Q: What surface of the target does this binder cover?

A: It covers a largely helical, acidic patch on acyl carrier protein from Chloroflexus aurantiacus, where aspartates and glutamates lie around a few exposed hydrophobic side chains, next to a short loop. Nothing here has been measured: the structures and all effects on binding are computed predictions.

Q: The target sequence is: MASPEMEERLRKIIVDQLGVEPEQVVPSASFTKDLNADSLDLVELIMSIEEEFGVEISDEEAEKIQTVADALNYLETHQSNE

The starting binder, an antibody Fv, is: VH: QVQLQQSGPRLVRPSQTLSLTCAISGDSDPSYIPIWSWIRQSPSRGLEWLGRTFYVRRWYNDYAVSVKSRITVNPDTSRNQFTLQLNSVTPEDTALYYCARSLKKRTGRTLGDFDYWGQGTLVTVSS VL: QSALTQPASVSGSPGQSITISCTGTSSDVRNLVNVNWYQQHPDKAPKVLLYEFSKRASGVSSRFSGSKSGNTASLTISGLQAEDQADYHCSSRAGDDIVVFGGGTKLTVL

Co-folded model of the target and the binder:
Amino acid sequence: MASPEMEERLRKIIVDQLGVEPEQVVPSASFTKDLNADSLDLVELIMSIEEEFGVEISDEEAEKIQTVADALNYLETHQSNE
Amino acid sequence: QVQLQQSGPRLVRPSQTLSLTCAISGDSDPSYIPIWSWIRQSPSRGLEWLGRTFYVRRWYNDYAVSVKSRITVNPDTSRNQFTLQLNSVTPEDTALYYCARSLKKRTGRTLGDFDYWGQGTLVTVSS
Amino acid sequence: QSALTQPASVSGSPGQSITISCTGTSSDVRNLVNVNWYQQHPDKAPKVLLYEFSKRASGVSSRFSGSKSGNTASLTISGLQAEDQADYHCSSRAGDDIVVFGGGTKLTVL
């Protein structure tokens, strides 16, 4: 379960990178369908997430990140307070 | 400064593949991601964006919904060019075809600010 | 039908100001995102005038200005000159398409 702090940090990145309202950034929101991200937006979003959370996301992992919840789940399992 | 020079046939028969090449010359700025697009123009539909390719950590493609089942845009880094392939053409694909560049600053959204255009290639699809 | 609506034609006299509108007409463009404006003279490729609604491209006269209100972006040309006679196109993002263009506006200088 992602912490409230992790969720807020991720929301900030999504709002800044995609130019959406914070209220749109709900766990079920699809980056492409609900938040109108194109492929370049997604590449830049993934890079911003890597920088903020100190993780490295492979192409295969990035393809599985389709919703806000997917991103939170990825971070929860790969952000081990290292 | 960038220049885009187009080449390719001016007449294509229906059901065949339209293929165009855009050669790129000039300096690039590493603080931006260059985005390479194809755009066409016809009296009935005006300007239509068809698709793009760009490189970040690998090559990516995006295509317009109207043509996505028939289009391929391929980079050729060894020749510093990119190509358009549009399969199964009909007379409705007759248009003036342009290649164009846009830039994405590494922060913020990508939008179609096409700052350099090729000279245009009028392609007629006819028997 | 384009997702962006422009008037088909606009005319004005030398020295006047004219405005060309670009309005989103579907849910895909209801909130305009980063509208750009292009000028196209006969037999030439389009040339960018404004990007991000109102920022002028390098070398573009300050007579060209842009604004946005709601779901409409506007290009204003002040001090109209004969050389401004051209086609003008707006672009924005729409749905699954990365870029959509308006239908274009022919400006006639009388």
């Amino acid at each position: 379960m992602a912490s409230p702090e992790m969720e807020e940090r991720l929301r900030k990145i999504i709002v800044d990178q995609l130019g959406v309202e914070p209220e749109q950034v709900v766990p079920s929101a699809s980056f492409t369908k609900d938040l109108n991200a194109d492929s370049l937006d997604l590449v830049e979003l993934i890079m911003s997430i890597e920088e903020e959370f100190g993780v490295e996301i492979s192409d295969e992992e990035a393809e599985k990140i389709q919703t806000v919840a997917d991103a939170l789940n990825y971070l929860e399992t790969h952000q081990s307070n290292e | 400064q960038v220049q885009l020079q187009q080449s390719g046939p001016r007449l294509v028969r229906p059901s065949q593949t339209l293929s165009l090449t855009c050669a790129i010359s000039g300096d690039s700025d590493p603080s931006y991601i260059p985005i390479w697009s194809w755009i066409r123009q016809s009296p009935s539909r005006g300007l239509e964006w068809l698709g793009r390719t760009f490189y970040v950590r690998r090559w990516y493609n995006d295509y317009a919904v109207s043509v996505k089942s028939r289009i391929t845009v391929n980079p050729d880094t060894s020749r510093n060019q990119f190509t358009l392939q549009l399969n199964s053409v009909t007379p409705e694909d007759t248009a003036l075809y342009y290649c164009a560049r846009s830039l994405k600053k590494r922060t913020g959204r990508t939008l179609g600010d096409f700052d350099y255009w090729g000279q245009g290639t009028l392609v007629t699809v006819s028997s | 039908q384009s997702a962006l609506t422009q008037p088909a034609s606009v005319s004005g006299s030398p020295g006047q100001s004219i405005t060309i509108s670009c309005t989103g007409t579907s849910s895909d463009v209801r909130n305009l995102v980063n509208v750009n404006w292009y000028q196209q003279h006969p037999d030439k490729a389009p040339k960018v005038l404004l990007y991000e609604f109102s920022k002028r491209a390098s070398g573009v006269s300050s007579r060209f200005s842009g604004s946005k209100s709601g779901n409409t972006a506007s290009l204003t040309i002040s001090g109209l000159q004969a050389e401004d006679q051209a086609d003008y196109h707006c672009s924005s993002r729409a749905g699954d398409d990365i870029v959509v263009f308006g239908g274009g506006t022919k400006l006639t200088v009388l």

Numbering runs sequentially along each chain. The first step is heavy-chain F54->L, in CDR-H2, where the ring rests on target L40. Is this variant predicted to bind worse?

A: Yes, worse. It has no reliable modelled placement, so its contacts are unknown. Leucine may cover target L40 less well than a broad ring does. The start remains the incumbent, the best design so far.

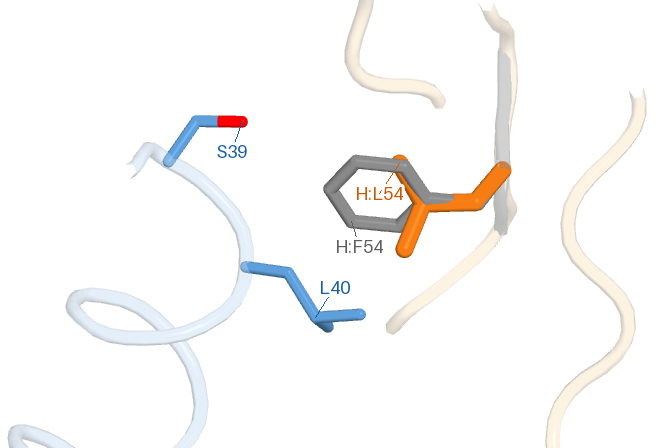
Heavy-chain F54->L, laid onto the earlier pose near target S39 and L40, with the old side chain gray, the new one orange and target residues blue. The close-ups each come from a single predicted structure, whose polar contacts are dashed; the discussion ignores those that don't recur across predictions.

Q: Heavy-chain R52 forms a salt bridge with target D38, and heavy-chain Y60 lies against target V43. What happens to affinity with R52->Q and Y60->N together?

A: Predicted affinity falls sharply, and the binder cannot be placed with confidence. Removing both a charge pair and an aromatic contact is the likely cause, though their shares cannot be separated.

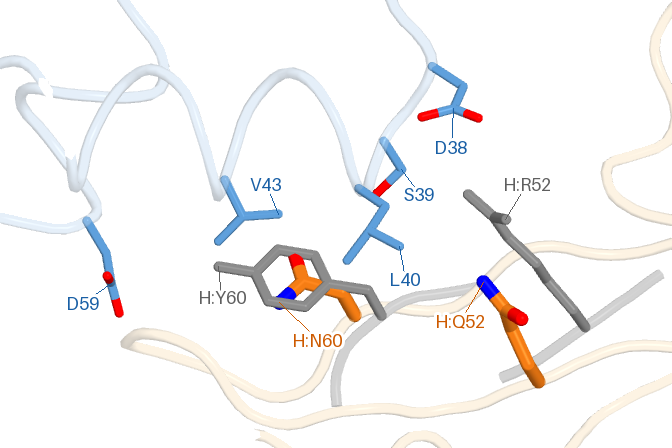
Heavy-chain R52->Q and Y60->N, with target D38, S39, L40, V43 and D59.

Q: Is heavy-chain R52->K alone, at that same bridge to target D38, a favourable change?

A: It is predicted to be neutral, so the incumbent stays. Lysine keeps the bridge and touches target L40, but the binder shifts. Heavy-chain Y60 meets target S39, heavy-chain D62 comes against the like-charged target D38, and heavy-chain R57 and R58 lose their bridges to target E50 and D59. Gains and losses may cancel.

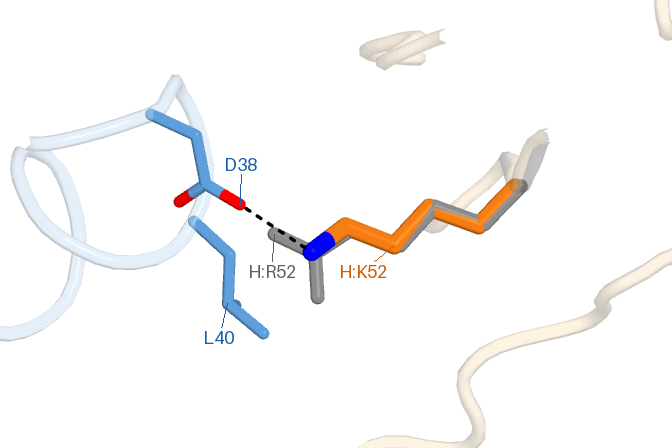
Heavy-chain R52->K, with the old binder laid onto the new pose beside target D38 and L40.

Q: In CDR-H3, heavy-chain K104 leans on target L40, while heavy-chain T110 grazes target L40 and D41. Is K104->G with T110->I deleterious?

A: No, the prediction is neutral, and neither is kept. The glycine only brushes target L40 and E44, and the isoleucine holds no lasting contact. In a shifted pose, heavy-chain K105 gains a backbone hydrogen bond to target E44 and light-chain R93 meets target D38, which may compensate.

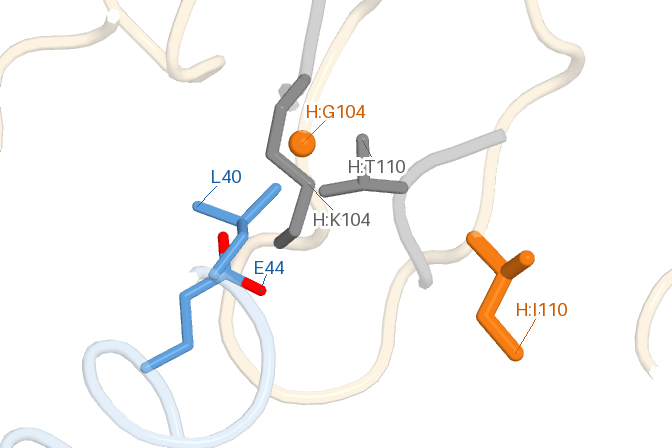
Heavy-chain K104->G and T110->I, with target L40 and E44.

Q: Heavy-chain T107, in the same loop, has no stable contact with the target. Assess whether T107->G damages binding.

A: It doesn't; predicted binding improves, and this variant becomes the incumbent. The glycine backbone hydrogen-bonds to target E44, heavy-chain K104 gains salt bridges to target D41 and E44, and heavy-chain I33 reaches target L40. Threonine, which branches close to the backbone, may have kept the loop from settling against these acids.

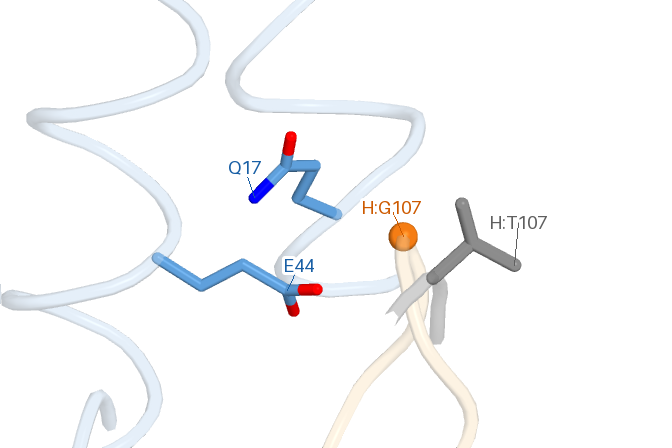
Heavy-chain T107->G, with target Q17 and E44.

Q: Is heavy-chain G107->N, replacing the glycine now bonded to target E44, going to bind worse?

A: No, about equally in the prediction, and glycine stays. Asparagine makes the same backbone bond, although light-chain R93 loses its bond to the backbone of target N36. The position evidently has room for a side chain.

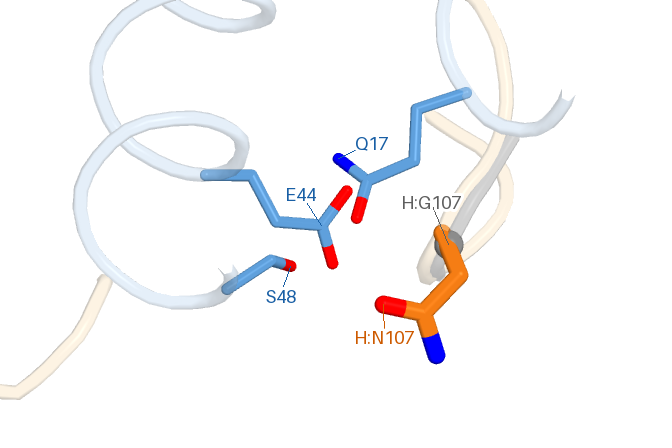
Heavy-chain G107->N, with target Q17, E44 and S48.

Q: In the incumbent, heavy-chain R57 lies on target M47 and pairs with E50, while heavy-chain T110 hydrogen-bonds to target D41 through both backbone and side chain. What happens to affinity with R57->L and T110->K?

A: Predicted affinity falls. The leucine loses the bridge and scarcely reaches target M47, while the lysine pairs with target D38 instead of bonding to D41. Heavy-chain K104 also loses its bridge to target D41, and heavy-chain R109 its backbone bond to target Q17. The new charge pair seems too little to repay these losses, and either mutation could be responsible.

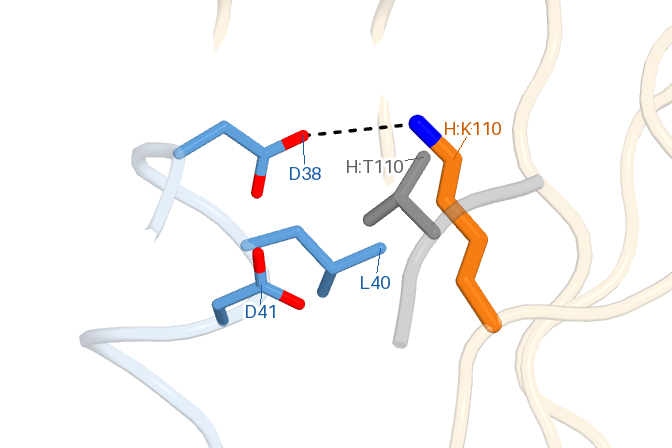
Heavy-chain T110->K, with target D38, L40 and D41.

Q: Heavy-chain R52 now bonds to target S39 as well as D38. Is R52->K favourable alongside heavy-chain T110->V, which replaces that partner of target D41?

A: No, it is predicted to be strongly unfavourable. Lysine keeps target D38 but loses S39, and valine makes no persistent contact. Bonds to the target backbone also vanish, from heavy-chain R109 to Q17 and from light-chain R93 to N36 and A37. Valine resembles threonine but lacks its hydroxyl, which makes it a suspect. However, R52->K was neutral only in a different background, so it is not cleared.

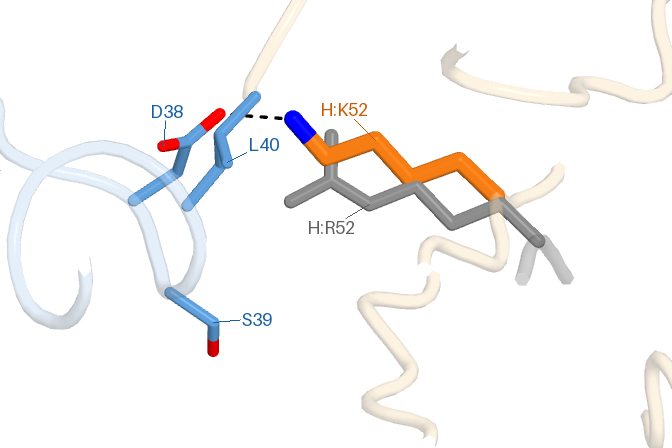
Heavy-chain R52->K, with target D38, S39 and L40.

Q: Heavy-chain K105 only skims target E44. Is K105->G deleterious?

A: Yes, it is predicted to be. Glycine skims the same residue, but other contacts go: heavy-chain I33 leaves target L40, and heavy-chain R109 and T110 lose backbone bonds to target Q17 and D41. The lysine may support the loop's shape, or its charge may suit the acidic surface from a distance.

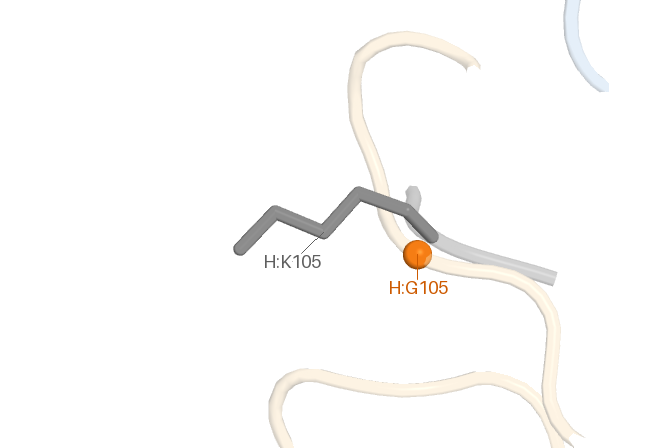
Heavy-chain K105->G, with the old binder laid onto the new pose and no target residue near enough to draw.

Q: Heavy-chain R109 rests on target L18 and bonds backbone to backbone with target Q17. Assess whether R109->H damages binding.

A: It doesn't; computed binding is stable, and the incumbent stays. Histidine makes only glancing contact with target Q17 and D41. The contacts do not explain why the loss costs so little.

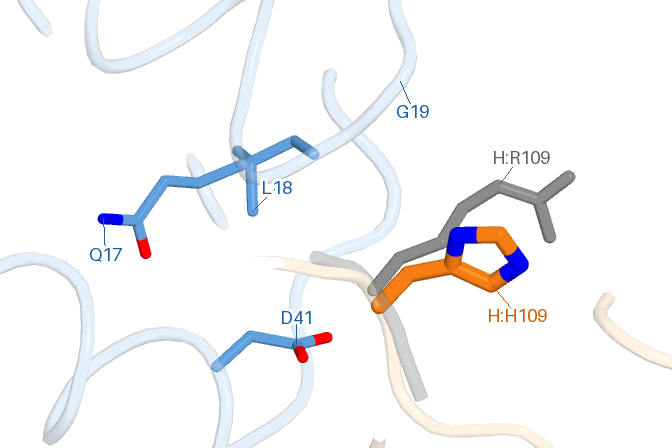
Heavy-chain R109->H, with target Q17, L18, G19 and D41.

Q: Take heavy-chain R109->A at that same site, with heavy-chain Y60->P, where the ring sits on target V43. Is this variant going to bind worse?

A: Yes, far worse by prediction. Proline hardly reaches target V43, and alanine only grazes target Q17, L18 and D41. Light-chain R30 gains a bond to the backbone of target K33, while light-chain V33 leaves target N36. Proline removes the ring and may distort the backbone, but this step does not isolate it.

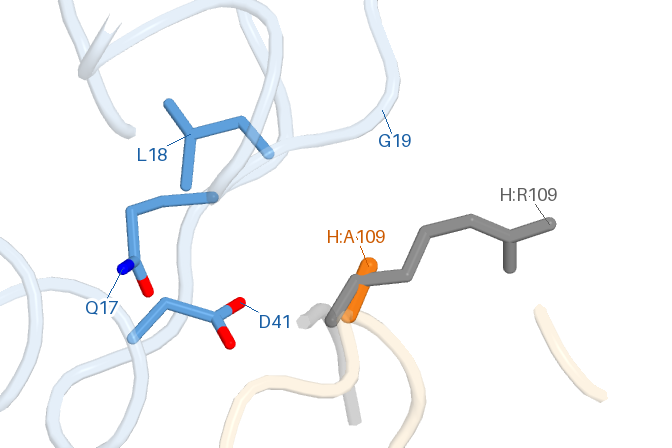
Heavy-chain R109->A, with target Q17, L18, G19 and D41.

Q: What happens to affinity when heavy-chain F54->I replaces the ring on target L40?

A: Predicted affinity falls steeply. Isoleucine still contacts target L40, and heavy-chain R52 joins it there as heavy-chain I33 withdraws. Since leucine also fares poorly, the position appears to need a flat aromatic shape as well as hydrophobicity.

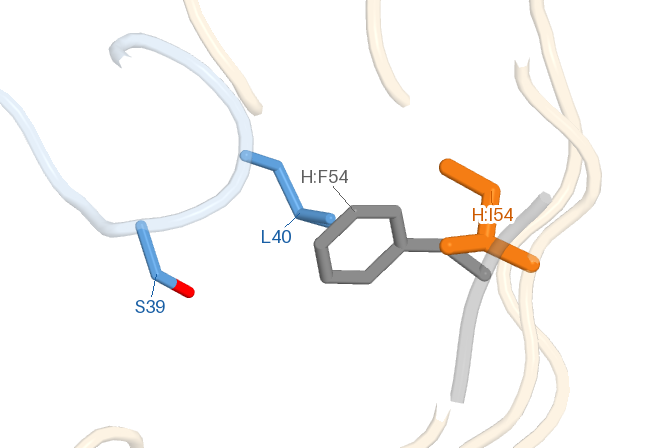
Heavy-chain F54->I, with target S39 and L40.

Q: Light-chain R93, in CDR-L3, bonds to the backbone of target N36 and A37 and lies against D38. Is R93->L a favourable change?

A: Yes, it is predicted to be favourable, and it joins the incumbent. Leucine has no regular target contact, but heavy-chain R109 gains hydrogen bonds to the backbone of target L18, L35 and N36. Removing one arginine may let the other settle against the target's loop.

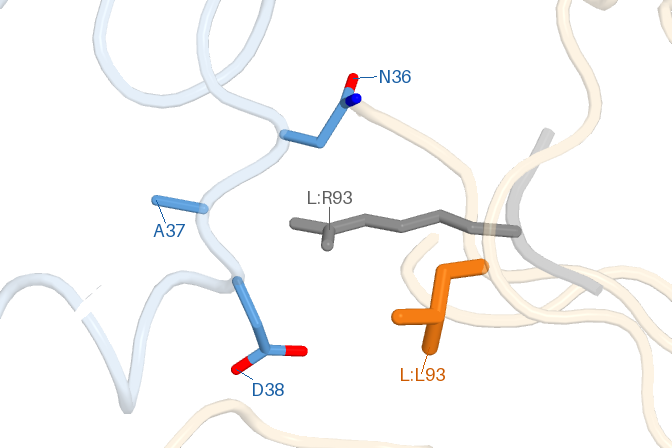
Light-chain R93->L, with target N36, A37 and D38.

Q: Heavy-chain I35, in CDR-H1, presses on target L40, while light-chain R30, in CDR-L1, has no sustained contact. Is I35->T with R30->K deleterious?

A: No, the pair is predicted to be advantageous, and both carry forward. Threonine only brushes target L40 and the lysine stays unengaged, but heavy-chain F54 now reaches target V43 too. A smaller neighbour might let that ring seat more fully, though neither mutation can be credited alone.

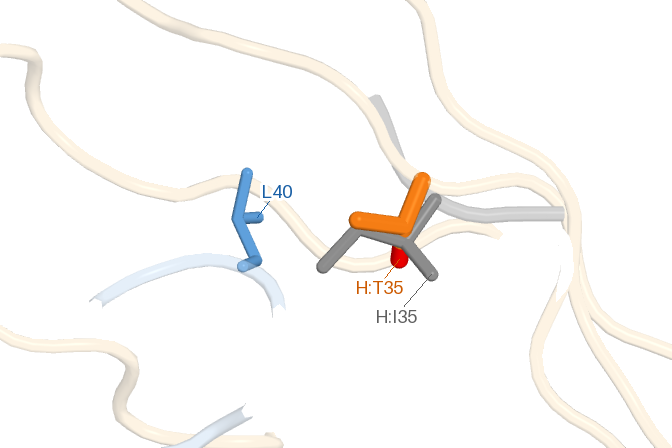
Heavy-chain I35->T, with target L40.

Q: Heavy-chain R57 still engages target M47 and E50, and heavy-chain G107 bonds to target E44. Assess whether R57->H with G107->A damages binding.

A: It does; modelled binding suffers. Histidine keeps target M47 but loses the E50 bridge. Alanine lacks the backbone bond and only skims target D16, Q17 and E44, and heavy-chain F54 slips off target V43. A shorter, mostly uncharged histidine is probably a poor partner for glutamate, but either mutation may contribute.

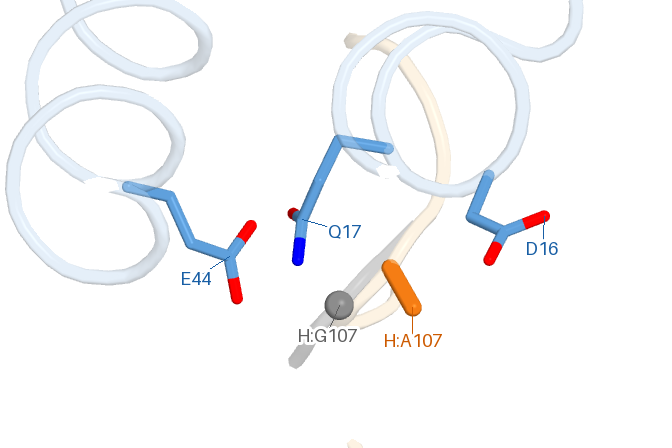
Heavy-chain G107->A, with target D16, Q17 and E44.

Q: Is heavy-chain G107->Y alone, at that bond to target E44, going to bind worse?

A: No, it is expected to bind about equally, so glycine stays. Tyrosine retains the backbone bond and lies against target Q17 and E44. Heavy-chain I33 also meets target E44, and heavy-chain T110 bonds to target D38. The extra contacts bring no clear gain, suggesting that the backbone bond matters more than side-chain size.

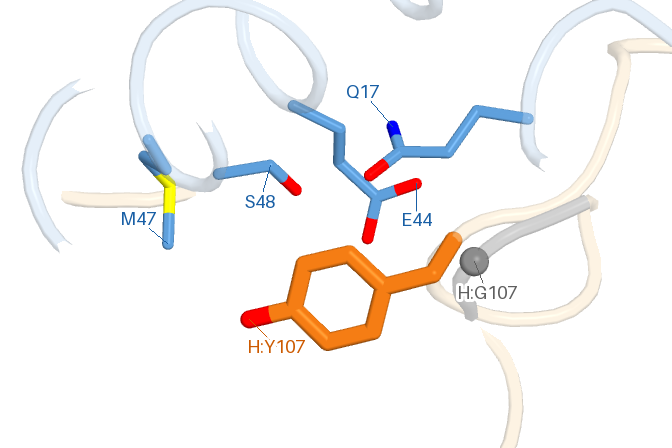
Heavy-chain G107->Y, with target Q17, E44, M47 and S48.

Q: Which design ranks best overall?

A: The one carrying heavy-chain I35->T and T107->G with light-chain R30->K and R93->L. It is predicted to bind far better than the start, with a confidently modelled interface. Its sequence is: VH: QVQLQQSGPRLVRPSQTLSLTCAISGDSDPSYIPTWSWIRQSPSRGLEWLGRTFYVRRWYNDYAVSVKSRITVNPDTSRNQFTLQLNSVTPEDTALYYCARSLKKRGGRTLGDFDYWGQGTLVTVSS VL: QSALTQPASVSGSPGQSITISCTGTSSDVKNLVNVNWYQQHPDKAPKVLLYEFSKRASGVSSRFSGSKSGNTASLTISGLQAEDQADYHCSSLAGDDIVVFGGGTKLTVL

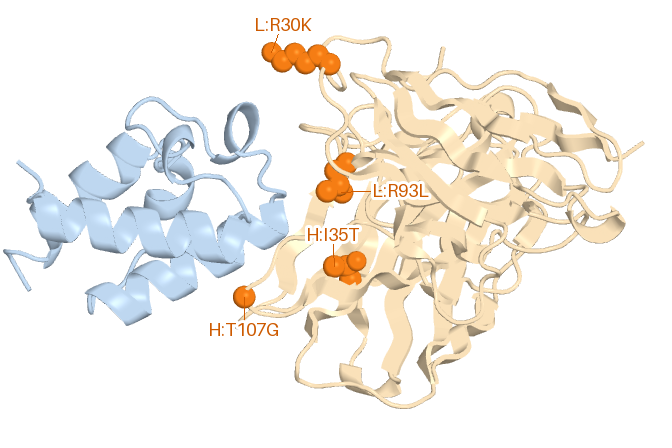
The whole final complex, with the target pale blue, the binder pale orange and side chains that differ from the start as orange spheres.

Q: What does this target want from a binder?

A: The predictions favour hydrophobic cover for target L40, V43 and M47, supplied by heavy-chain I33, F54, V56 and Y60. The case for an aromatic ring is clearest at heavy-chain 54, since Y60 changes only in pairs.

Around that core, they favour positive side chains facing the acids: heavy-chain R52 with target D38, R57 with E50, R58 with D59, and K104 with D41 and E44. Hydrogen bonds complete the fit, from heavy-chain T110 to target D41, D62 to target S39, and R109 to the target backbone. Heavy-chain 107 needs to present its backbone to target E44, as glycine, asparagine and tyrosine all do.

The predictions argue against aliphatic replacements for heavy-chain F54, glycine at heavy-chain 105 and threonine at 107. With less certainty, they discourage giving up heavy-chain R57, Y60 or the T110 hydroxyl. Positive charge seems to depend on placement, since even against this acidic surface leucine is favoured over arginine at light-chain 93.